# Side-chain swaps in a minibinder for a bacterial ACP domain

The target is a bacterial phosphopantetheine binding ACP domain-containing protein, or possibly one domain of it.

Target sequence: MVLSEGTPDKQQLEGHLVEILHRISGADPAVITPDARLMEDIGIDSLGFYEILIEADTHFGIRIQEEQLLQFKTVGDIQSHLESLNIEVISSRTA

Starting binder: SNEVFEGEIKPIDAPVEEDGRRFTLIGRVRRNKATGTLELTVYKRENGDVRRLLDVDVDSEDEVRRRAREGLARESPKARDEFMRVLEEQLAQ

Predicted starting complex, target first:
Amino acid sequence: MVLSEGTPDKQQLEGHLVEILHRISGADPAVITPDARLMEDIGIDSLGFYEILIEADTHFGIRIQEEQLLQFKTVGDIQSHLESLNIEVISSRTA
Amino acid sequence: SNEVFEGEIKPIDAPVEEDGRRFTLIGRVRRNKATGTLELTVYKRENGDVRRLLDVDVDSEDEVRRRAREGLARESPKARDEFMRVLEEQLAQ
């Protein structure tokens, strides 16, 4: 395979995160932007935060600590955390 | 702003202490706008571990009650009764 043409990992990660948040919250994907507030704008409640934890583990093999999860206020906060873990979502290789 | 869900009740938060163990059964009921169904989701939280016990769509509050009882059949009677008590409180609001 020749490599993809430099598509940023950040944008692929953002797309996956938007999809997950849409499934959990029902919010329109168009409003799921980095500055959107998880509770006030997206409608994530306390159960929704647990769903994010489960979805991250189930689909990406990422374990988010409950303490860290409680600190997130915006979609961008989650994205920044996932980026700090150097997550290779596409490296799951669709095997 | 929410294109999929409406009519969300407050989350069900049913703490249980039994045989020296403490855990919480956590639930949510909300309506799906597109299908008109009620989504019931139940989790068990114990010592920082969260597990999904049930995730179903049903047509009525009576079915929410029935499916909750069925989905919690492997939990102790005390845990199941406490969850159902809180569920009834939230449905009444």

Every structure and binding verdict here is a prediction from a modeled interface, not a measurement.

## Step 1: Ile26Met

Ile26, on the binder's second strand, rests against the target's Leu47 and Tyr50. With methionine there, would the complex be more or less stable?

More stable, the prediction says, so this variant becomes the incumbent, the design that later swaps build on and are compared with. Met26 touches the same pair. Perhaps a side chain with no branch next to the backbone fits them more easily.

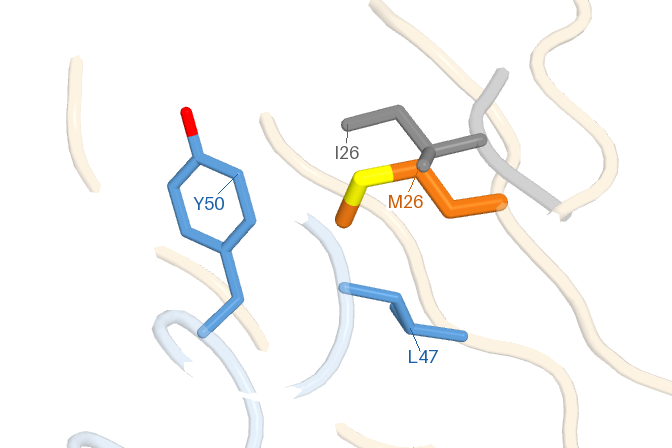
Ile26Met beside the target's Leu47 and Tyr50, with the old side chain gray, the new one orange and target residues blue. Throughout, dashed lines are the polar contacts of just the one model drawn; a bond that most other predictions lack is treated as absent in the text.

## Step 2: Arg30Thr

On the same strand, Arg30 hydrogen-bonds to the backbone of the target's Ile24. Does threonine weaken or strengthen the association?

It sharply weakens the predicted association, and no reliable bound arrangement emerges. Threonine is probably too short to reach that backbone.

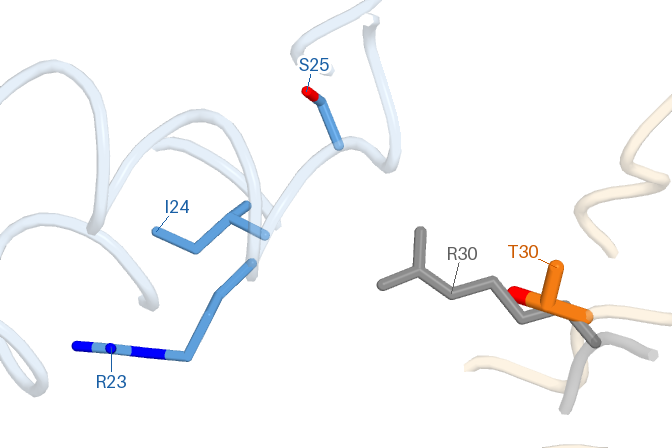
Arg30Thr near the target's Arg23, Ile24 and Ser25.

## Step 3: Asn2Met

Asn2, in the binder's N-terminal loop, hydrogen-bonds to the target's Ser25 backbone and lies against Gly26. Does methionine reduce affinity?

Yes, predicted affinity falls. Met2 only grazes Gly26, and the binder's Glu3 and Val4 lose their backbone bonds to it. The asparagine's polar amide may hold this whole stretch in place.

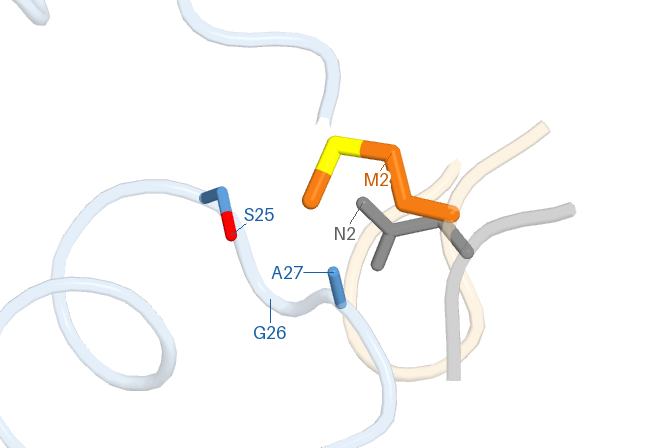
Asn2Met beside the target's Ser25, Gly26 and Ala27.

## Step 4: Arg30Leu/Asp49Thr

Arg30 holds the target's Ile24 backbone, while Asp49, on the binder's fourth strand, has no consistent partner. Would this double swap bind better or worse than the incumbent?

Far worse, by prediction, and the binder cannot be placed with confidence. Leucine's side chain cannot hydrogen-bond, which makes it the likelier culprit given step 2.

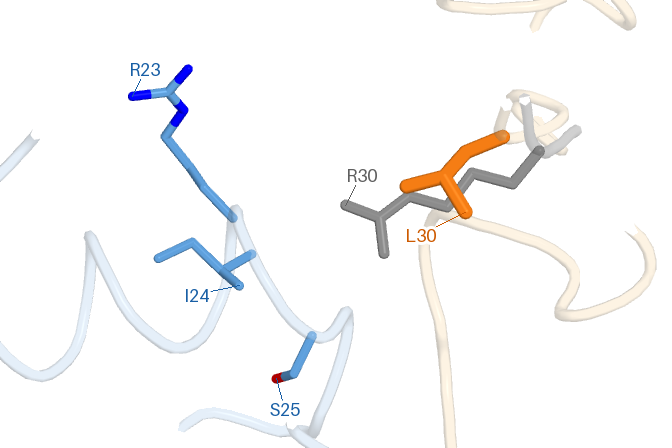
Arg30Leu near the target's Arg23, Ile24 and Ser25.

## Step 5: Glu3Asn/Ile9Pro

In the binder's loop, Glu3 makes a backbone bond with the target's Gly26 but sits near Asp28, another negative charge. Ile9 has no lasting contact. Would swapping both make the complex more or less stable?

More stable in the model, and both swaps join the incumbent. Asn3 bonds to the Ser25 backbone and touches Gly26, while Asn2 leaves those partners to bond with Asp28. Pro9 brushes the target's Asp45. Relief of charge repulsion is plausible, though neither swap is tested alone.

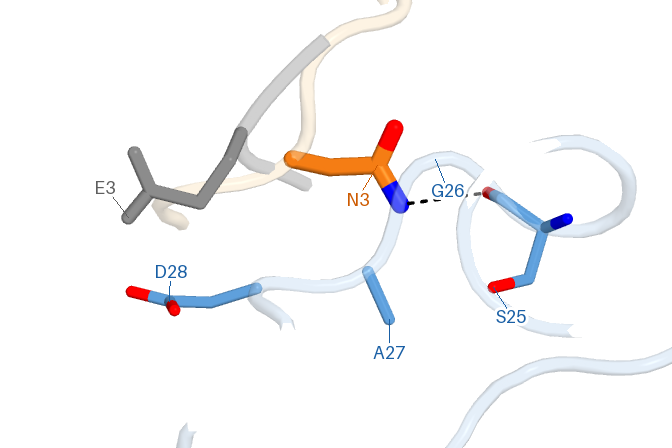
Glu3Asn alongside the target's Ser25 through Asp28.

## Step 6: Pro11Thr/Arg30Leu

Pro11, on the binder's first strand, lies against the target's Asp45 and Leu47, and Arg30 now bonds to the target backbone at Arg23 and Ile24. Does replacing both weaken or strengthen the association?

It greatly weakens the modeled association, leaving the binder's position uncertain. Losing the arginine could suffice to explain this, so little can be said about Thr11.

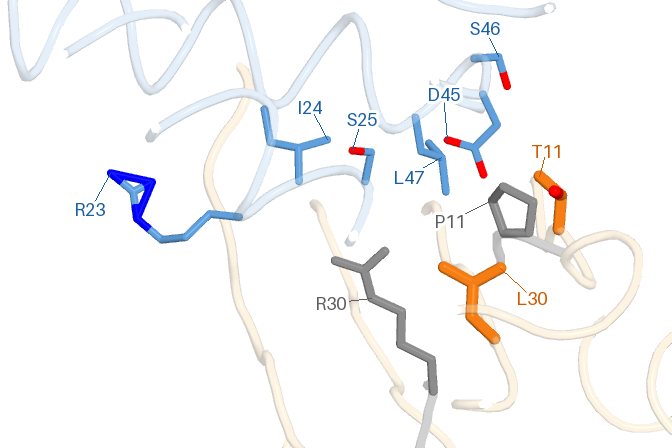
Pro11Thr/Arg30Leu with the target's Arg23 through Ser25 and Asp45 through Leu47.

## Step 7: Asn3Ser/Tyr43Phe

The binder's Asn3 contacts the target's Ser25 and Gly26. Tyr43, on the third strand, nestles among the target's Leu47, Glu51 and Ile54 and hydrogen-bonds to Glu51. Do these swaps reduce affinity?

Yes, computed affinity drops. Ser3 keeps the Ser25 bond but loses Gly26. Phe43 keeps its neighbors and adds the target's Tyr50, yet has no hydroxyl for Glu51. The binder also loses Asn2's bond to Asp28 and Met26's contact with Leu47. The missing hydrogen bonds may matter most, but either swap could be responsible.

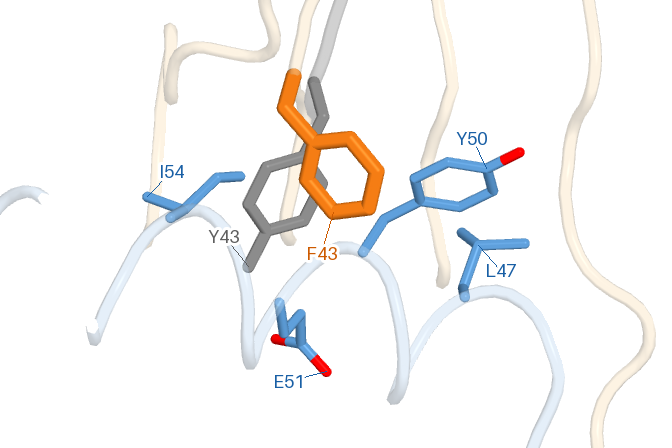
Tyr43Phe among the target's Leu47, Tyr50, Glu51 and Ile54.

## Step 8: Asn3Tyr

Here Asn3, with its bond to the target's Ser25 backbone, changes alone. Would a tyrosine variant bind better or worse than the incumbent?

Worse, according to the prediction. Tyr3 makes a backbone bond with the target's Gly26 and leans on Ala27 and Asp28, but the Ser25 bond is gone. A compact polar side chain seems to suit this spot better than a ring.

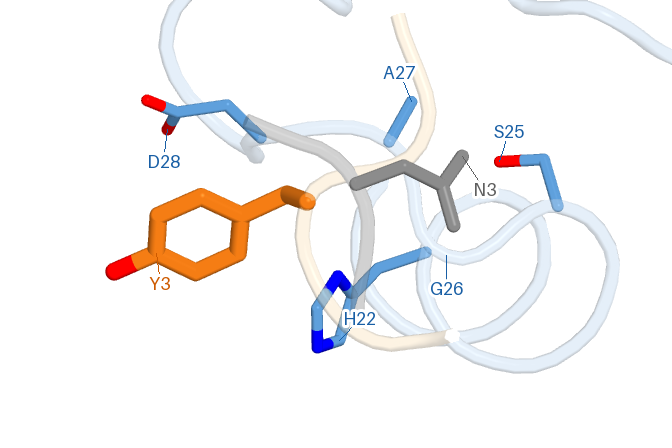
Asn3Tyr with the target's His22 and Ser25 through Asp28.

## Step 9: Phe5Gln/Pro11Lys

Phe5, in the binder's loop, covers the target's Ser25 and Gly26, while Pro11 meets Asp45 and Leu47. With both replaced, would the complex be more or less stable?

Much less stable, as computed, with no trustworthy structure to inspect. Trading two nonpolar contacts for flexible polar side chains may cost packing, though the effects cannot be separated.

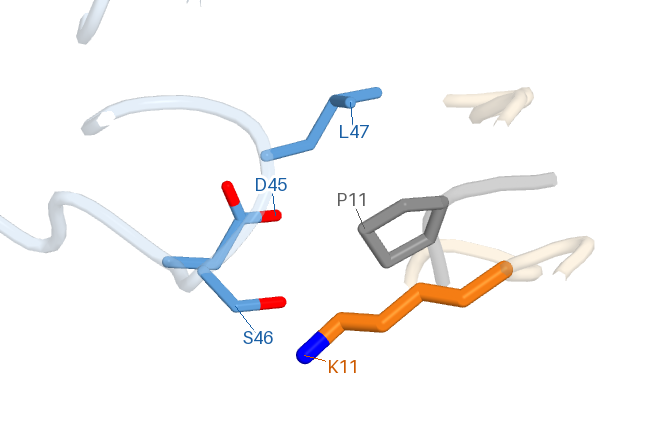
Pro11Lys near the target's Asp45, Ser46 and Leu47.

## Step 10: Pro11Leu/Thr41Lys

Pro11 still meets the target's Asp45 and Leu47, and Thr41, on the binder's third strand, only just reaches the target's Glu51. Does this pair of swaps weaken or strengthen the association?

It strengthens the predicted association, and both swaps carry forward. Leu11 touches only Asp45, while Lys41 forms a salt bridge with Glu51. A long, positive side chain suits this acidic patch, but the leucine may contribute too.

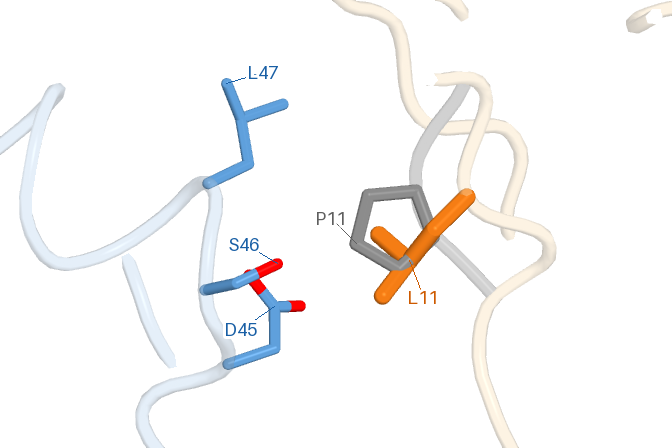
Pro11Leu near the target's Asp45, Ser46 and Leu47.

## Step 11: Arg30Met/Asp49Glu

In this incumbent, Arg30 bonds to the target's Ile24 backbone and Asp49 has a salt bridge with the target's Arg63. Does swapping them reduce affinity?

Yes, expected affinity falls steeply. Neither new residue keeps a steady hold on the target, although the binder's Lys41 and Arg52 gain packing against Glu51 and Ile54, respectively. Methionine offers length without hydrogen-bond donors, and glutamate may misplace its charge.

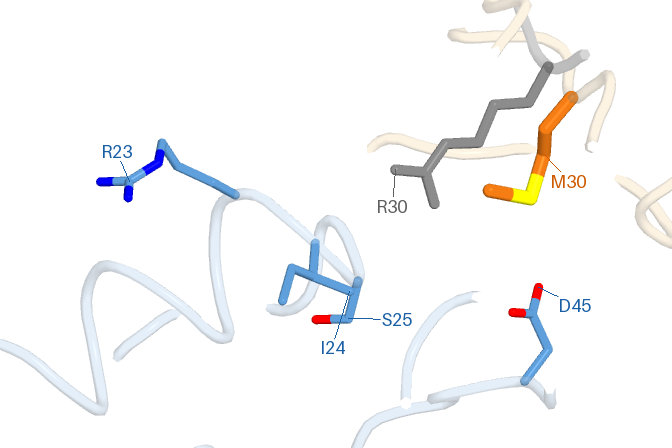
Arg30Met with the target's Arg23, Ile24, Ser25 and Asp45.

## Step 12: Arg30Gln/Arg45Lys

Arg30 reaches the target's Ile24 backbone. Arg45, on the binder's third strand, lies against and hydrogen-bonds to the target's Tyr50 and pairs with Glu66. Would this variant bind better or worse?

Worse; predicted binding drops. Lys45 preserves each of those interactions, whereas Gln30 merely skims Ile24, which suggests the shorter glutamine is the main cost.

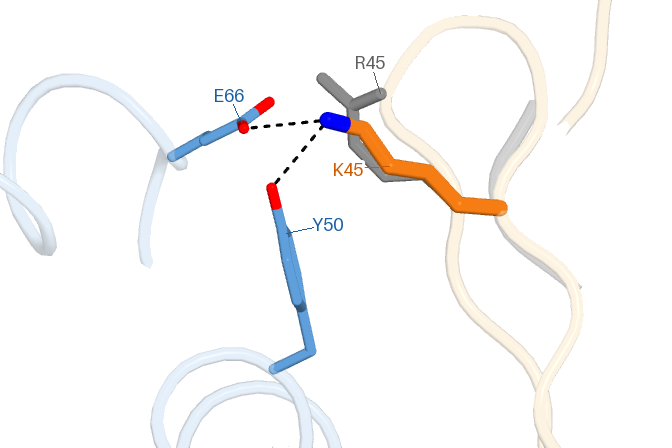
Arg45Lys beside the target's Tyr50 and Glu66.

## Step 13: Asn32Arg

Asn32, on the binder's second strand, has no regular contact with the target. Would arginine make the complex more or less stable?

About equally stable in the model, so the incumbent stays. Arg32 finds no partner either, and positive charge alone apparently adds little here.

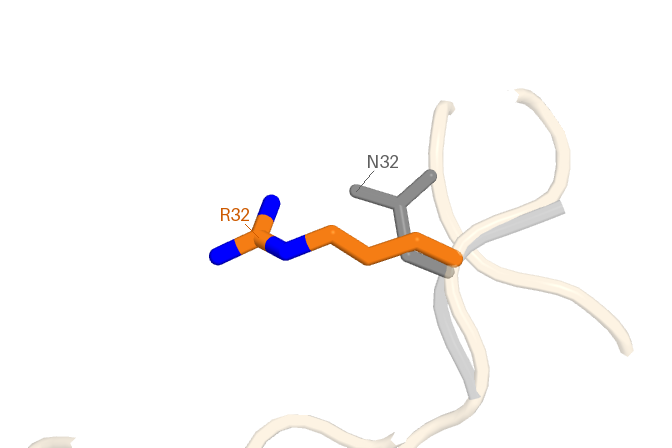
Asn32Arg, with no target residue near enough to draw.

## Step 14: Phe23Tyr

The binder's Phe23, also on the second strand, lies outside the interface. Does tyrosine weaken or strengthen the association?

It is predicted to do neither, and Phe23 remains. The added hydroxyl seems to have nothing on the target within reach.

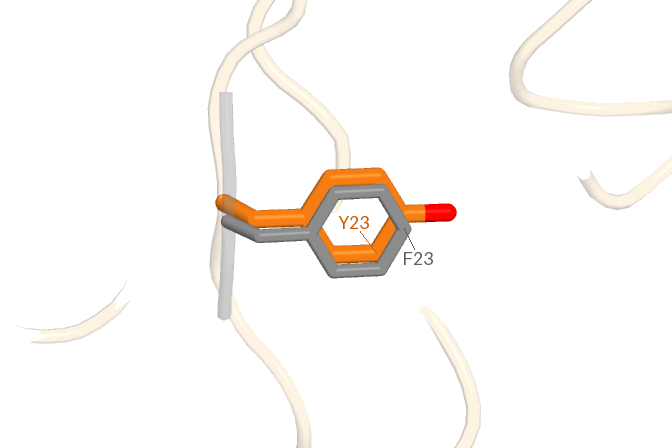
Phe23Tyr, with no target residue close enough to show.

## Step 15: Met26Leu

The binder's Met26 sits against the target's Leu47 and Tyr50. Does leucine reduce affinity?

No, computed affinity is about the same, and Met26 is kept. Leu26 touches the same pair, though Asn2 loses its packing against the target's Asp28. Unlike isoleucine, neither leucine nor methionine branches next to the backbone, which may explain their similar results.

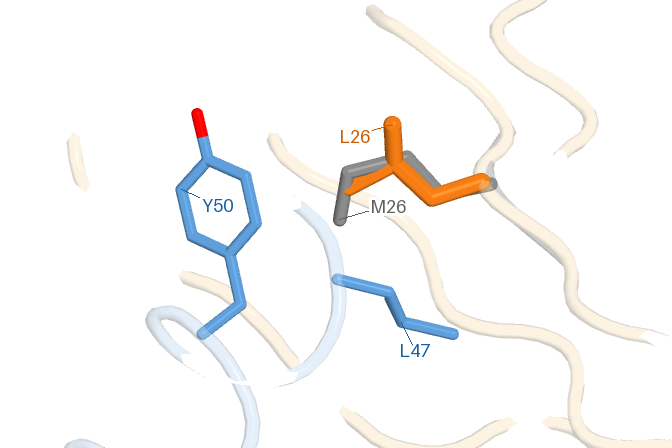
Met26Leu beside the target's Leu47 and Tyr50.

## Step 16: Gly27Ile/Arg52Lys

Gly27, on the binder's second strand, lightly touches the target's Leu47, and Arg52, on the fourth, forms a salt bridge with the target's Glu55. Would changing both give better or worse binding?

Far worse predicted binding. Neither replacement engages the target, and Asn2 lets go of Asp28, although Leu11 gains contact with Leu47. Lysine may fall short of Glu55, or isoleucine's bulk may disturb the sheet.

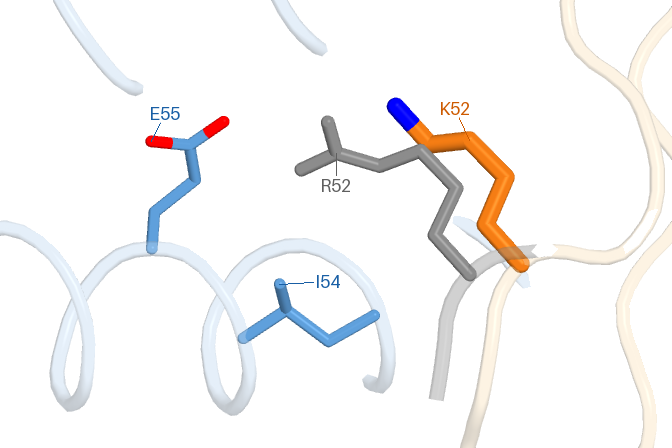
Arg52Lys near the target's Ile54 and Glu55.

## Step 17: Val4Asn/Arg30Tyr

The binder's Val4 rests on the target's Gly26 and shares a backbone bond with it, while Arg30 bonds to Ile24. With both swapped, would the complex be more or less stable?

Much less stable, the model predicts. Tyr30 makes no lasting contact, and the binder's loop shifts. Asn4 bonds to the target backbone at Ile24 and Ser25, Asn2 leaves Asp28 for the target's Ile24, Ser25 and Gly43, and Asn3 loses its Ser25 bond. The new contacts apparently cannot make up for those lost.

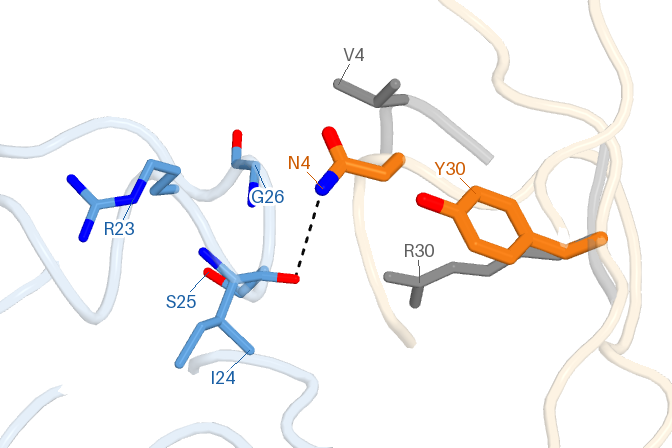
Val4Asn/Arg30Tyr by the target's Arg23 through Gly26, with the old binder laid onto the new pose.

## The final design and what the target wants

The best design is the one from step 10. It carries Glu3Asn/Ile9Pro/Pro11Leu/Ile26Met/Thr41Lys and is predicted to bind far better than the start, with a confidently modeled interface.

Final binder: SNNVFEGEPKLIDAPVEEDGRRFTLMGRVRRNKATGTLELKVYKRENGDVRRLLDVDVDSEDEVRRRAREGLARESPKARDEFMRVLEEQLAQ

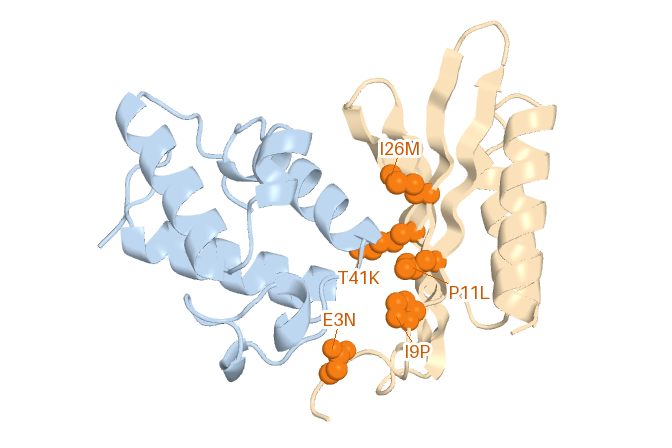
The final complex, with the target pale blue, the binder pale orange and side chains that differ from the start as orange spheres.

The predictions favor a hydrophobic center over the target's Leu47, Tyr50 and Ile54, supplied by methionine or leucine at binder position 26, Val50, and Tyr43, whose hydroxyl also reaches Glu51. Around it they favor complementary charges. From binder to target, Arg28 pairs with Asp45 and Glu51, Lys41 with Glu51, Arg45 with Glu66, Arg52 with Glu55, and Asp49 with Arg63. None of these pairs is tested in isolation.

Along the target's Ile24 through Asp28, the predictions favor hydrogen bonds, mostly to backbone, from the binder's Arg30 and asparagines at positions 2 and 3, with Val4 and Phe5 lying alongside. Above all, they argue against replacing Arg30, since every variant without it fares worse, usually by a lot. They also discourage bulky replacements for those asparagines and, less certainly, an acidic side chain near the target's Asp28.